The target is a DUF7718 domain-containing protein from a Chloroflexota bacterium.

Target sequence: MRHVEFRRLLEDNIALRVEFDSERGRIIHFVAQLECQFDDDETWIAVVRYDTAHGYAHRDTMHPHQREEKTRMTMQDYNEAFTMAVNDIVGRRREYYRRYETWLKK

Starting antibody Fv, with heavy and light chains each numbered sequentially: VH: EVQLQQSGADLVKPGASVKLSCTASGFTDNDYFMHWVKQRPEQGLEWIGRIFIGSGRQKYDPKFQGKATITTDTSSNTAYLQLSSLTSEDTAVYYCASLGELPEAGFLYWGQGTSVTVSS VL: DIQMTQSPASLSASVGETVTITCRASGNIINNLAWYQQKQGKSPQLLVYSVDTLLDGVPSRFSGSGSGTQYSLKINSLQPEDFGSYYCQHLDIQYYTFGGGTKLEIK

Predicted complex (target, then binder):
Amino acid sequence: MRHVEFRRLLEDNIALRVEFDSERGRIIHFVAQLECQFDDDETWIAVVRYDTAHGYAHRDTMHPHQREEKTRMTMQDYNEAFTMAVNDIVGRRREYYRRYETWLKK
Amino acid sequence: EVQLQQSGADLVKPGASVKLSCTASGFTDNDYFMHWVKQRPEQGLEWIGRIFIGSGRQKYDPKFQGKATITTDTSSNTAYLQLSSLTSEDTAVYYCASLGELPEAGFLYWGQGTSVTVSS
Amino acid sequence: DIQMTQSPASLSASVGETVTITCRASGNIINNLAWYQQKQGKSPQLLVYSVDTLLDGVPSRFSGSGSGTQYSLKINSLQPEDFGSYYCQHLDIQYYTFGGGTKLEIK
């Protein structure tokens, strides 16, 4: 079993965190998480997380003042789900950032 | 294809300042970091700091706080490294470098280096 | 800050030999390690990222390994073009620390 874990800056205040375990090139579970810093706070806050914690791939949308929202991903293959998760985080990072920032100010 | 082109060699006096440039081509937008790396003669590599081109925000290794200033001009795709209060310890080759588009890649793109010589 | 201690500082070997260069981190690093080759008078070039992933075009005689605080670059069957300096590097969102380097010379 191969374990991979890293964090990468997408922008100076936006980071991607990835964890996965694989066997023979197949992902058996993963986390892909968007983390952000807001204002002058140096704290990294989880904003969106894709993971397989409940035996299926899903997305958690974090809220500062409410419970997180869970959305089930439709694909069964974790390699495809992971690729889609990373592409979504990278492609929509600013949308997710601004949305969370708006919620923070309420 | 990304390419990084650095300014030419400089010979400078102690106490002066120097400003080095690194011009990028091949990036599709301003969503990238430029890093600066120092290499003294017969010595290893030292990370100086980085700038995010899209925002102009910097981060430095503590050893270079107050010595180095990194700036950018997005209209010309150029990043700058300014070194102040030069001493013989600043004699080195200075590289600009940038990461690839792979999530966990290292410094994939390097400039050719700029030699700075500080002599009395 | 994470410190990277690279060993040996220099190494002499003959063409055809196998060598191993090691890099030790002062704290646990989570697969954010790269290896670079620098030939004399040239810019560094990325060889390996994420501990063990070879950049496209790098010969398969190079391999990276390690976890936690200890990492290695192995070069099987050295070729004349492999002589030069090698550096490990920890890359994280706040840390971009190079090891001290290993100069690989022809015996």

All structures and binding outcomes described here are computed, and none has been tested by experiment.

The first step, heavy R57K with heavy G100I, is flagged as making little difference to predicted affinity. Heavy Lys57 still rests against target Asp12 but lacks the arginine's salt bridge. Heavy Gly100 only grazes target Arg8, and isoleucine finds no lasting contact there. The starting design remains the incumbent.

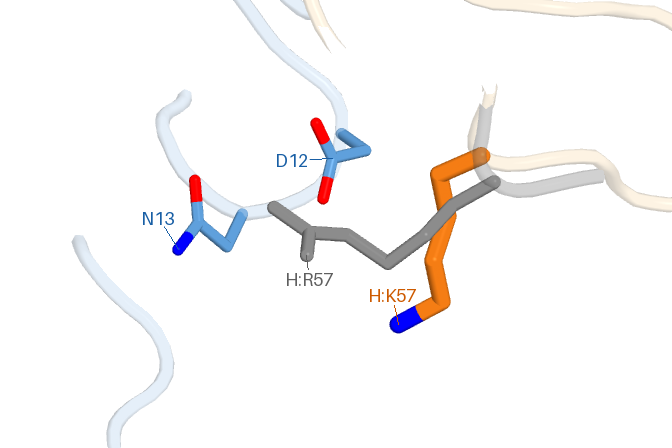
Heavy R57K, with the old side chain in gray, the new one in orange, and target Asp12 and Asn13 in blue. The close-ups each come from a single predicted structure, whose polar contacts are dashed; the text counts only contacts that most of the models share.

If heavy A105Q and light N31T are introduced, the target is predicted to find the binder a tighter partner. Light Asn31 hydrogen-bonds to the backbone of target His3, whereas threonine bonds to the backbone of target Glu5, partly through its own main chain, a pairing suited to an exposed strand. Heavy Gln105 just reaches target Arg8, where alanine has no stable contact. Neither substitution can be credited alone, and both are carried forward.

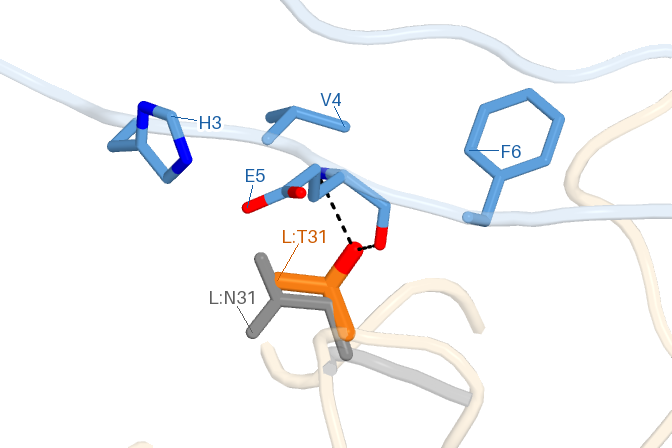
Light N31T beside target His3, Val4, Glu5 and Phe6.

The complex bearing heavy D31W and heavy R57N is expected to be far looser than the incumbent's. Heavy Asp31 forms salt bridges with target Arg93 and Arg94, and heavy Arg57 forms one with target Asp12. Neutral replacements cannot supply these charge pairs, which may explain the loss, although the variant yields no reliable pose to inspect.

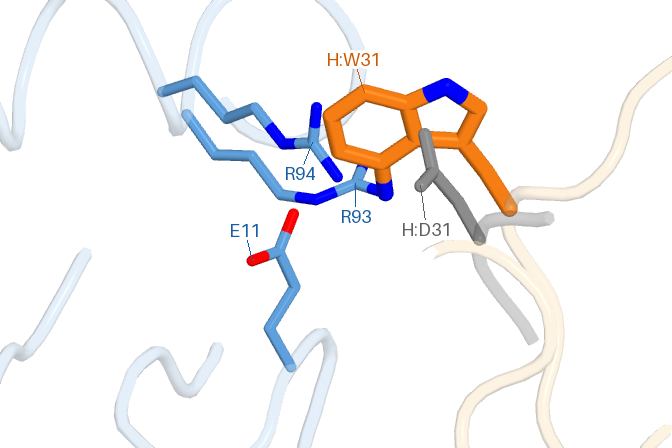
Heavy D31W beside target Glu11, Arg93 and Arg94.

The next step makes light D52S and light I93W, and the predicted outcome is a decline in binding. Serine gives up the salt bridge from light Asp52 to target Arg2. Light Ile93 lies against target Arg7, Arg8, Leu9 and Trp44, while the larger tryptophan trades target Arg8 for Ala15. Either the missing charge or the altered fit could be responsible.

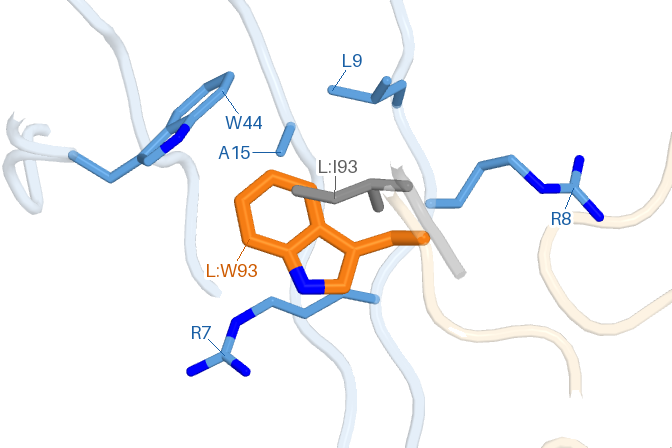
Light I93W among target Arg7, Arg8, Leu9, Ala15 and Trp44.

Computed against the incumbent, heavy F33Y with heavy G100P is strongly negative for binding. Heavy Phe33 normally covers target Leu9 and Glu11, and the incumbent's heavy Gly100 makes a backbone hydrogen bond to target Arg8. Proline restricts the backbone and might distort this loop, but the variant cannot be placed with confidence.

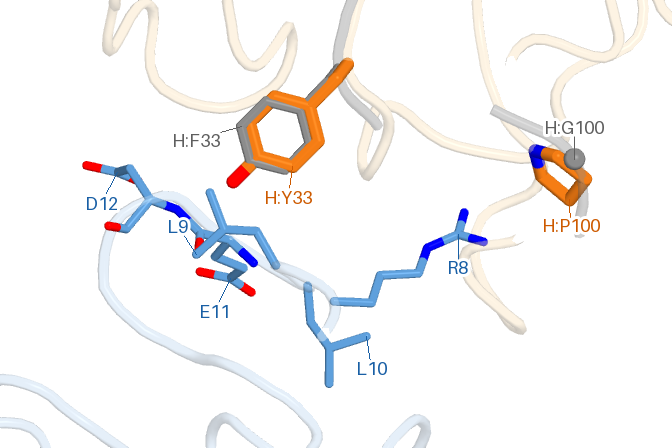
Heavy F33Y and G100P, overlaid on the earlier pose, with target Arg8 through Asp12.

Heavy F33L with light D52K is flagged for a large predicted loss of affinity. Leucine removes the aromatic ring lying on target Leu9 and Glu11, and lysine puts a positive charge where aspartate pairs with target Arg2. Repulsion is a plausible cause, though no dependable structure confirms it.

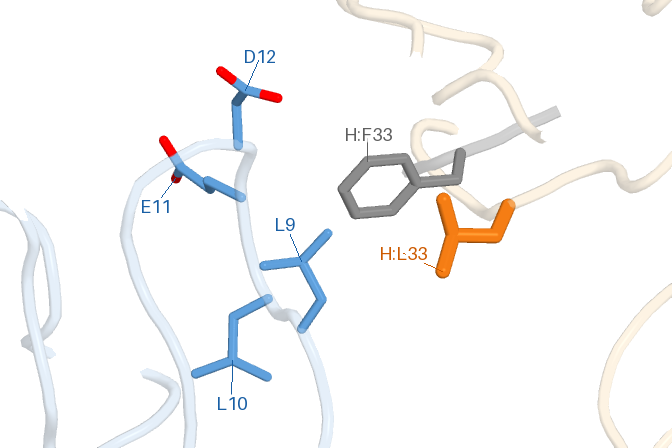
Heavy F33L beside target Leu9, Leu10, Glu11 and Asp12.

With heavy F33R and light I93H built in, the binder is predicted to be a far looser partner. Both original side chains are hydrophobic and touch target Leu9, so polar replacements may suit that patch poorly. The modeled pose is too uncertain to reveal their contacts.

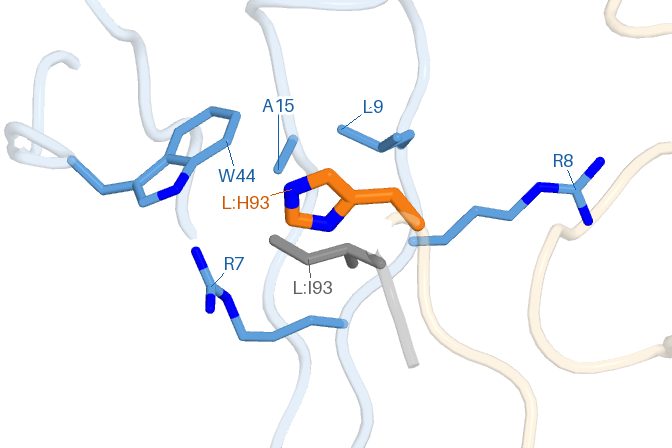
Light I93H, overlaid on the earlier pose, with target Arg7, Arg8, Leu9 and Trp44.

The complex carrying light I30V and light S50K is modeled as much looser than the incumbent's. The shorter light Val30 nearly loses contact with target Glu5. Light Ser50 only brushes target Arg2 and Val4, while lysine extends over target Val4 and Phe6, and heavy Pro103 loses its contact with that ring. Crowding, or a positive charge near target Arg2, may contribute.

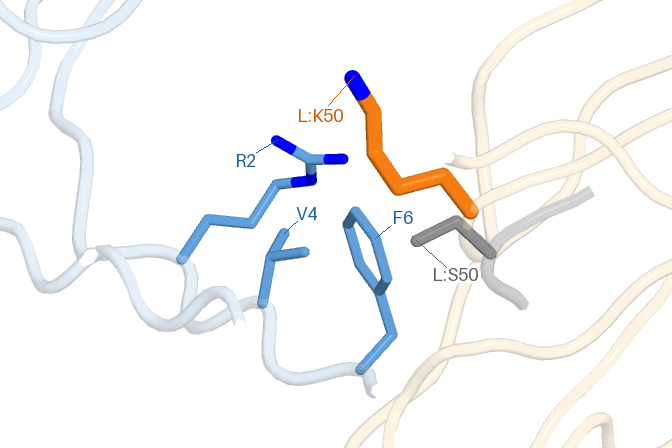
Light S50K beside target Arg2, Val4 and Phe6.

The binder next receives heavy L102I and light I29V, and predicted binding is essentially unchanged. Heavy residue 102 keeps its hydrogen bond to target Arg8, a backbone interaction open to either isomer. Light residue 29 has no persistent target contact in either form. Light Thr31 loses its main-chain pairing with target Glu5, and the incumbent stands.

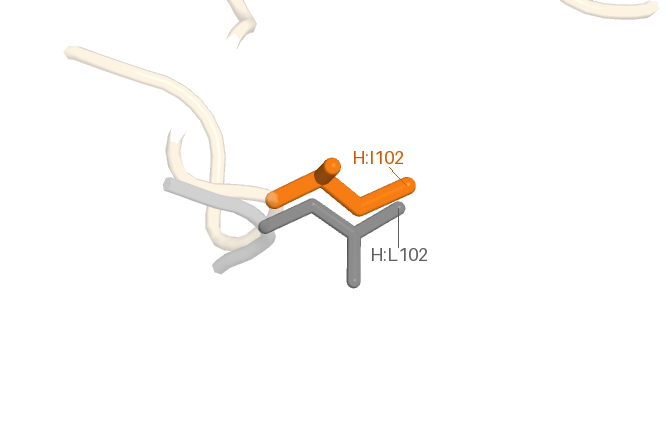
Heavy L102I, with no target residue near enough to be drawn.

Heavy D31W with heavy F52L computes as negative for binding. Heavy Trp31 leans on target Glu11 and Arg94, removing the aspartate's like-charge approach to the former but also its salt bridges to target Arg93 and Arg94. Heavy Leu52 touches target Glu11 as phenylalanine does. The lost bridges seem the likelier cause, though they are not tested alone.

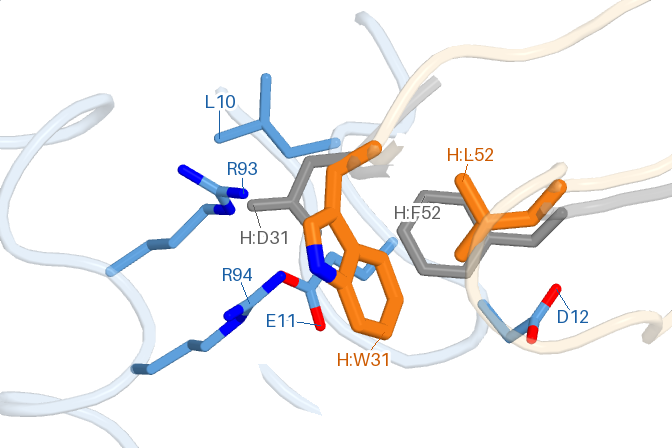
Heavy D31W and F52L with target Glu11, Asp12, Arg93 and Arg94.

Heavy R57K with heavy P103F is flagged for a large predicted gain in affinity. Heavy Pro103 contacts target Phe6 and Leu16 and makes a backbone hydrogen bond to target Arg8. Phenylalanine instead spans target Phe6 and Val18 on the strands and Phe82 and Val86 on a helix, apparently filling a hydrophobic pocket. Heavy Glu101 gains a backbone bond to target Arg8, while the light chain's salt bridge to target Arg2 lapses. Heavy Lys57 keeps the arginine's contacts with target Asp12 and was part of a neutral pair earlier, so the new ring is the probable source of the gain. Both substitutions join the incumbent.

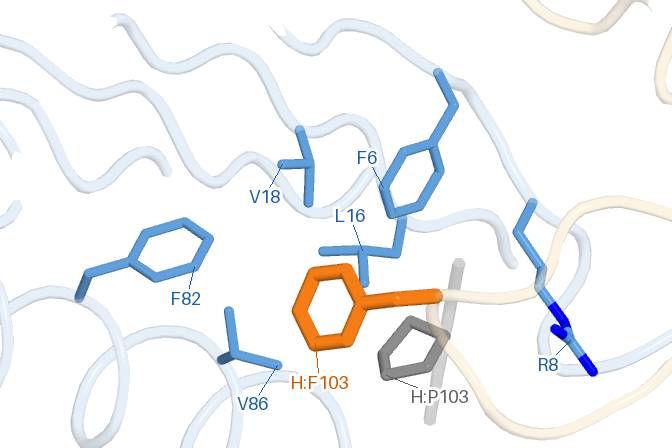
Heavy P103F among target Phe6, Arg8, Leu16, Val18, Phe82 and Val86.

If heavy G100Y and heavy Q105S are added, the target is expected to hold the binder far more loosely. Tyrosine loses the glycine's backbone hydrogen bond to target Arg8 and finds no stable contact in return. Serine barely reaches target Phe6 and Arg8, against which the longer glutamine rests. Both changes thus thin the loop's contact with the same strand.

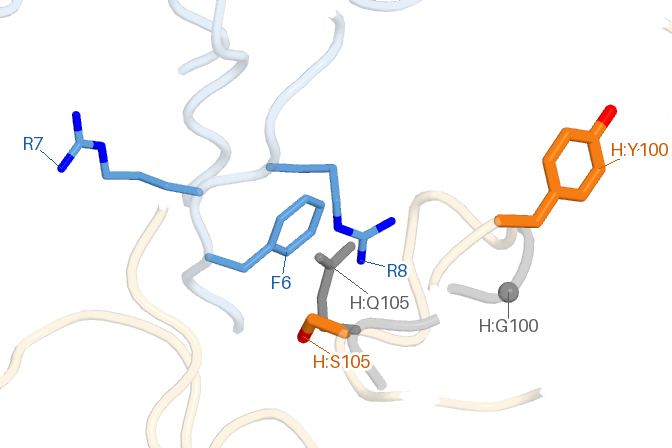
Heavy Q105S and G100Y beside target Phe6, Arg7 and Arg8.

The complex bearing heavy F33Y and heavy L102I is predicted to be about as tight as the incumbent's. Tyrosine preserves the ring's packing on target Leu9 and Glu11 and adds hydrogen bonds to target Asp12. Isoleucine retains the leucine's contacts with target Arg8 and Leu16 and also reaches target Val90. The extra contacts bring no evident benefit, and neither substitution is kept. Tolerance of tyrosine here points to heavy Pro100 as the likelier problem in their earlier pairing.

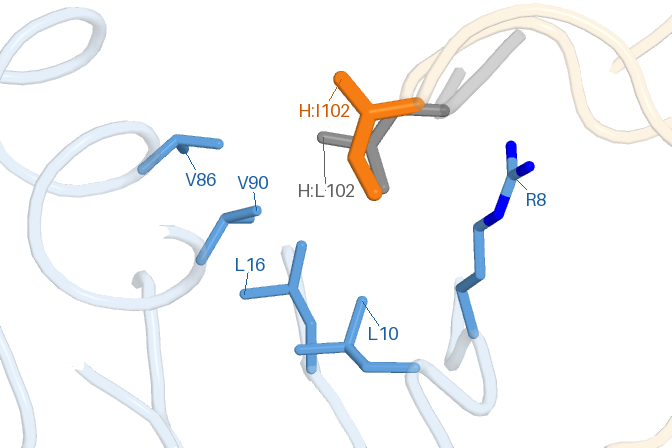
Heavy L102I among target Arg8, Leu10, Leu16, Val86 and Val90.

Another step combines heavy G100Y with light N32D, and predicted binding declines. This time tyrosine preserves the backbone hydrogen bond to target Arg8, so it need not break that bond. Light Asp32 stays against target Phe6 but loses the asparagine's hydrogen bond to the backbone of target Arg7, perhaps because a carboxylate cannot act as a donor.

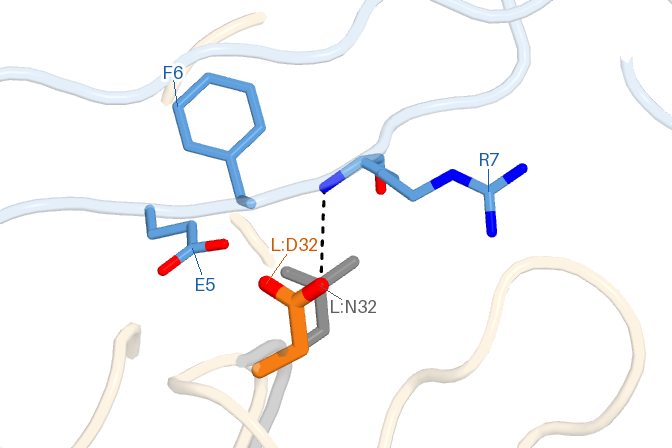
Light N32D beside target Glu5, Phe6 and Arg7.

Computed against the incumbent, heavy M34I with light I30G is positive for binding. Neither original residue holds a steady target contact in the incumbent, and of the replacements only light Gly30 even grazes the target, at Glu5. Elsewhere, light Asp52 regains its salt bridge to target Arg2 and heavy Phe52 meets target Asp12, while light Asn32 loses its contacts. Direct contacts do not explain the gain, which may reflect loop adjustment. Both substitutions are carried forward.

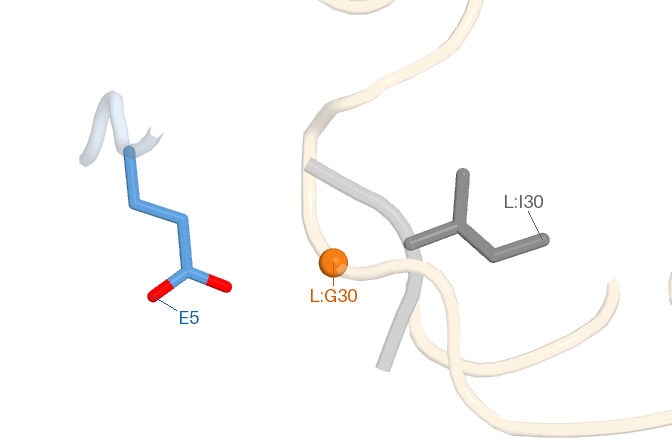
Light I30G beside target Glu5, with the old binder overlaid on the new pose.

Heavy F52K with light I93Q is flagged for a steep fall in predicted affinity. The step removes a ring lying on target Glu11 and Asp12 and a branched hydrocarbon nestled by target Leu9 and Trp44. Flexible polar side chains may replace that packing poorly, but no trustworthy pose emerges.

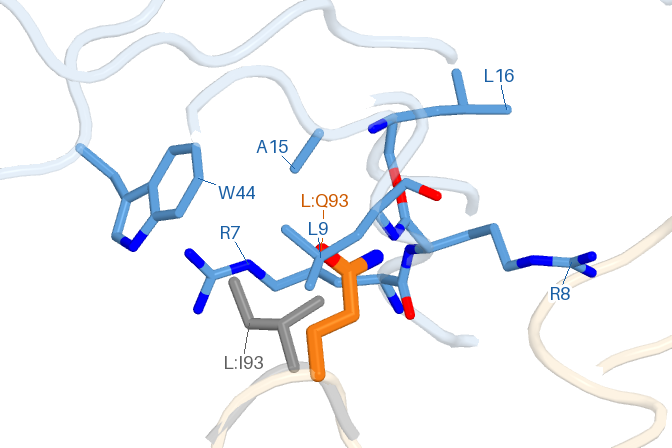
Light I93Q, overlaid on the earlier pose, with target Arg7, Arg8, Leu9 and Trp44.

Given heavy L102F and light T31V, the binder is predicted to be a looser partner. Heavy Phe102 keeps the leucine's contacts and adds target Phe6 and Val86, while neighboring heavy Phe103 leaves target Val18 and Val86 for Phe20, suggesting that the two rings compete for one pocket. Light Val31, lacking a hydroxyl, touches target Glu5 without the threonine's hydrogen bond to its backbone. Neither substitution is kept.

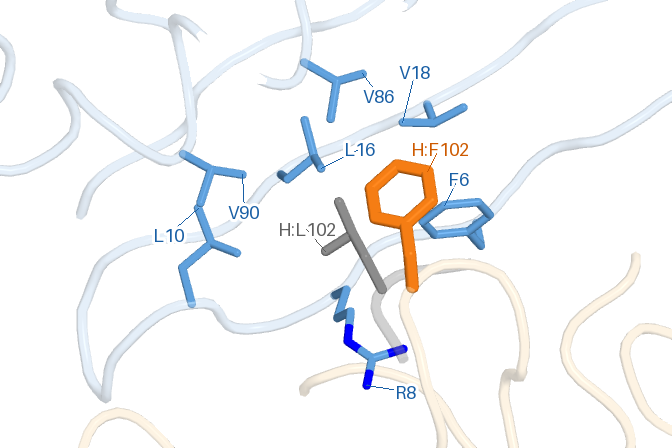
Heavy L102F among target Phe6, Arg8, Leu16, Val18 and Val86.

The best design overall carries heavy M34I, R57K, P103F and A105Q with light I30G and N31T, and it is predicted to bind far better than the starting design.

Final sequence: VH: EVQLQQSGADLVKPGASVKLSCTASGFTDNDYFIHWVKQRPEQGLEWIGRIFIGSGKQKYDPKFQGKATITTDTSSNTAYLQLSSLTSEDTAVYYCASLGELFEQGFLYWGQGTSVTVSS VL: DIQMTQSPASLSASVGETVTITCRASGNIGTNLAWYQQKQGKSPQLLVYSVDTLLDGVPSRFSGSGSGTQYSLKINSLQPEDFGSYYCQHLDIQYYTFGGGTKLEIK

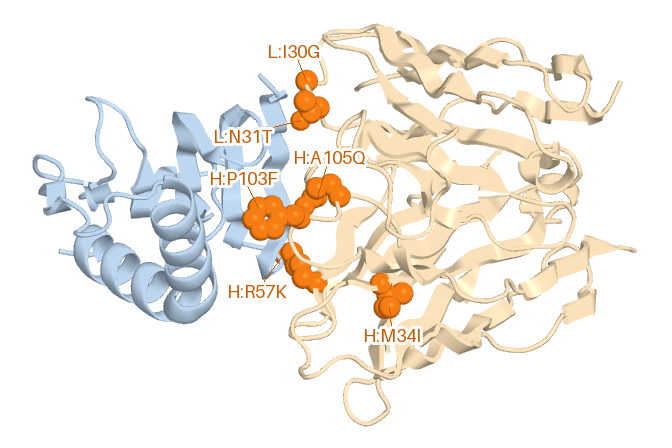
The final complex, with the target in pale blue, the binder in pale orange and side chains that differ from the start as orange spheres.

The predictions favor an aromatic ring at heavy 103, seated among target Phe6, Val18, Phe82 and Val86, with leucine or isoleucine beside it at heavy 102. They favor a backbone at heavy 100 to 102 that can hydrogen-bond to target Arg8, supported by glutamine at heavy 105. Along target Leu9 to Asp12, the preferred residues are isoleucine at light 93, phenylalanine or tyrosine at heavy 33 and phenylalanine at heavy 52. Polar anchors complete the interface: aspartates at heavy 31 and light 52 facing target arginines, a basic residue at heavy 57 near target Asp12, and threonine at light 31 along the target's strand.

Because every substitution is tried in a pair, the cautions are inferences. The predictions disfavor removing either aspartate, placing proline or tyrosine at heavy 100, adding a second ring at heavy 102, putting lysine near target Arg2, and making light 93 polar or bulky.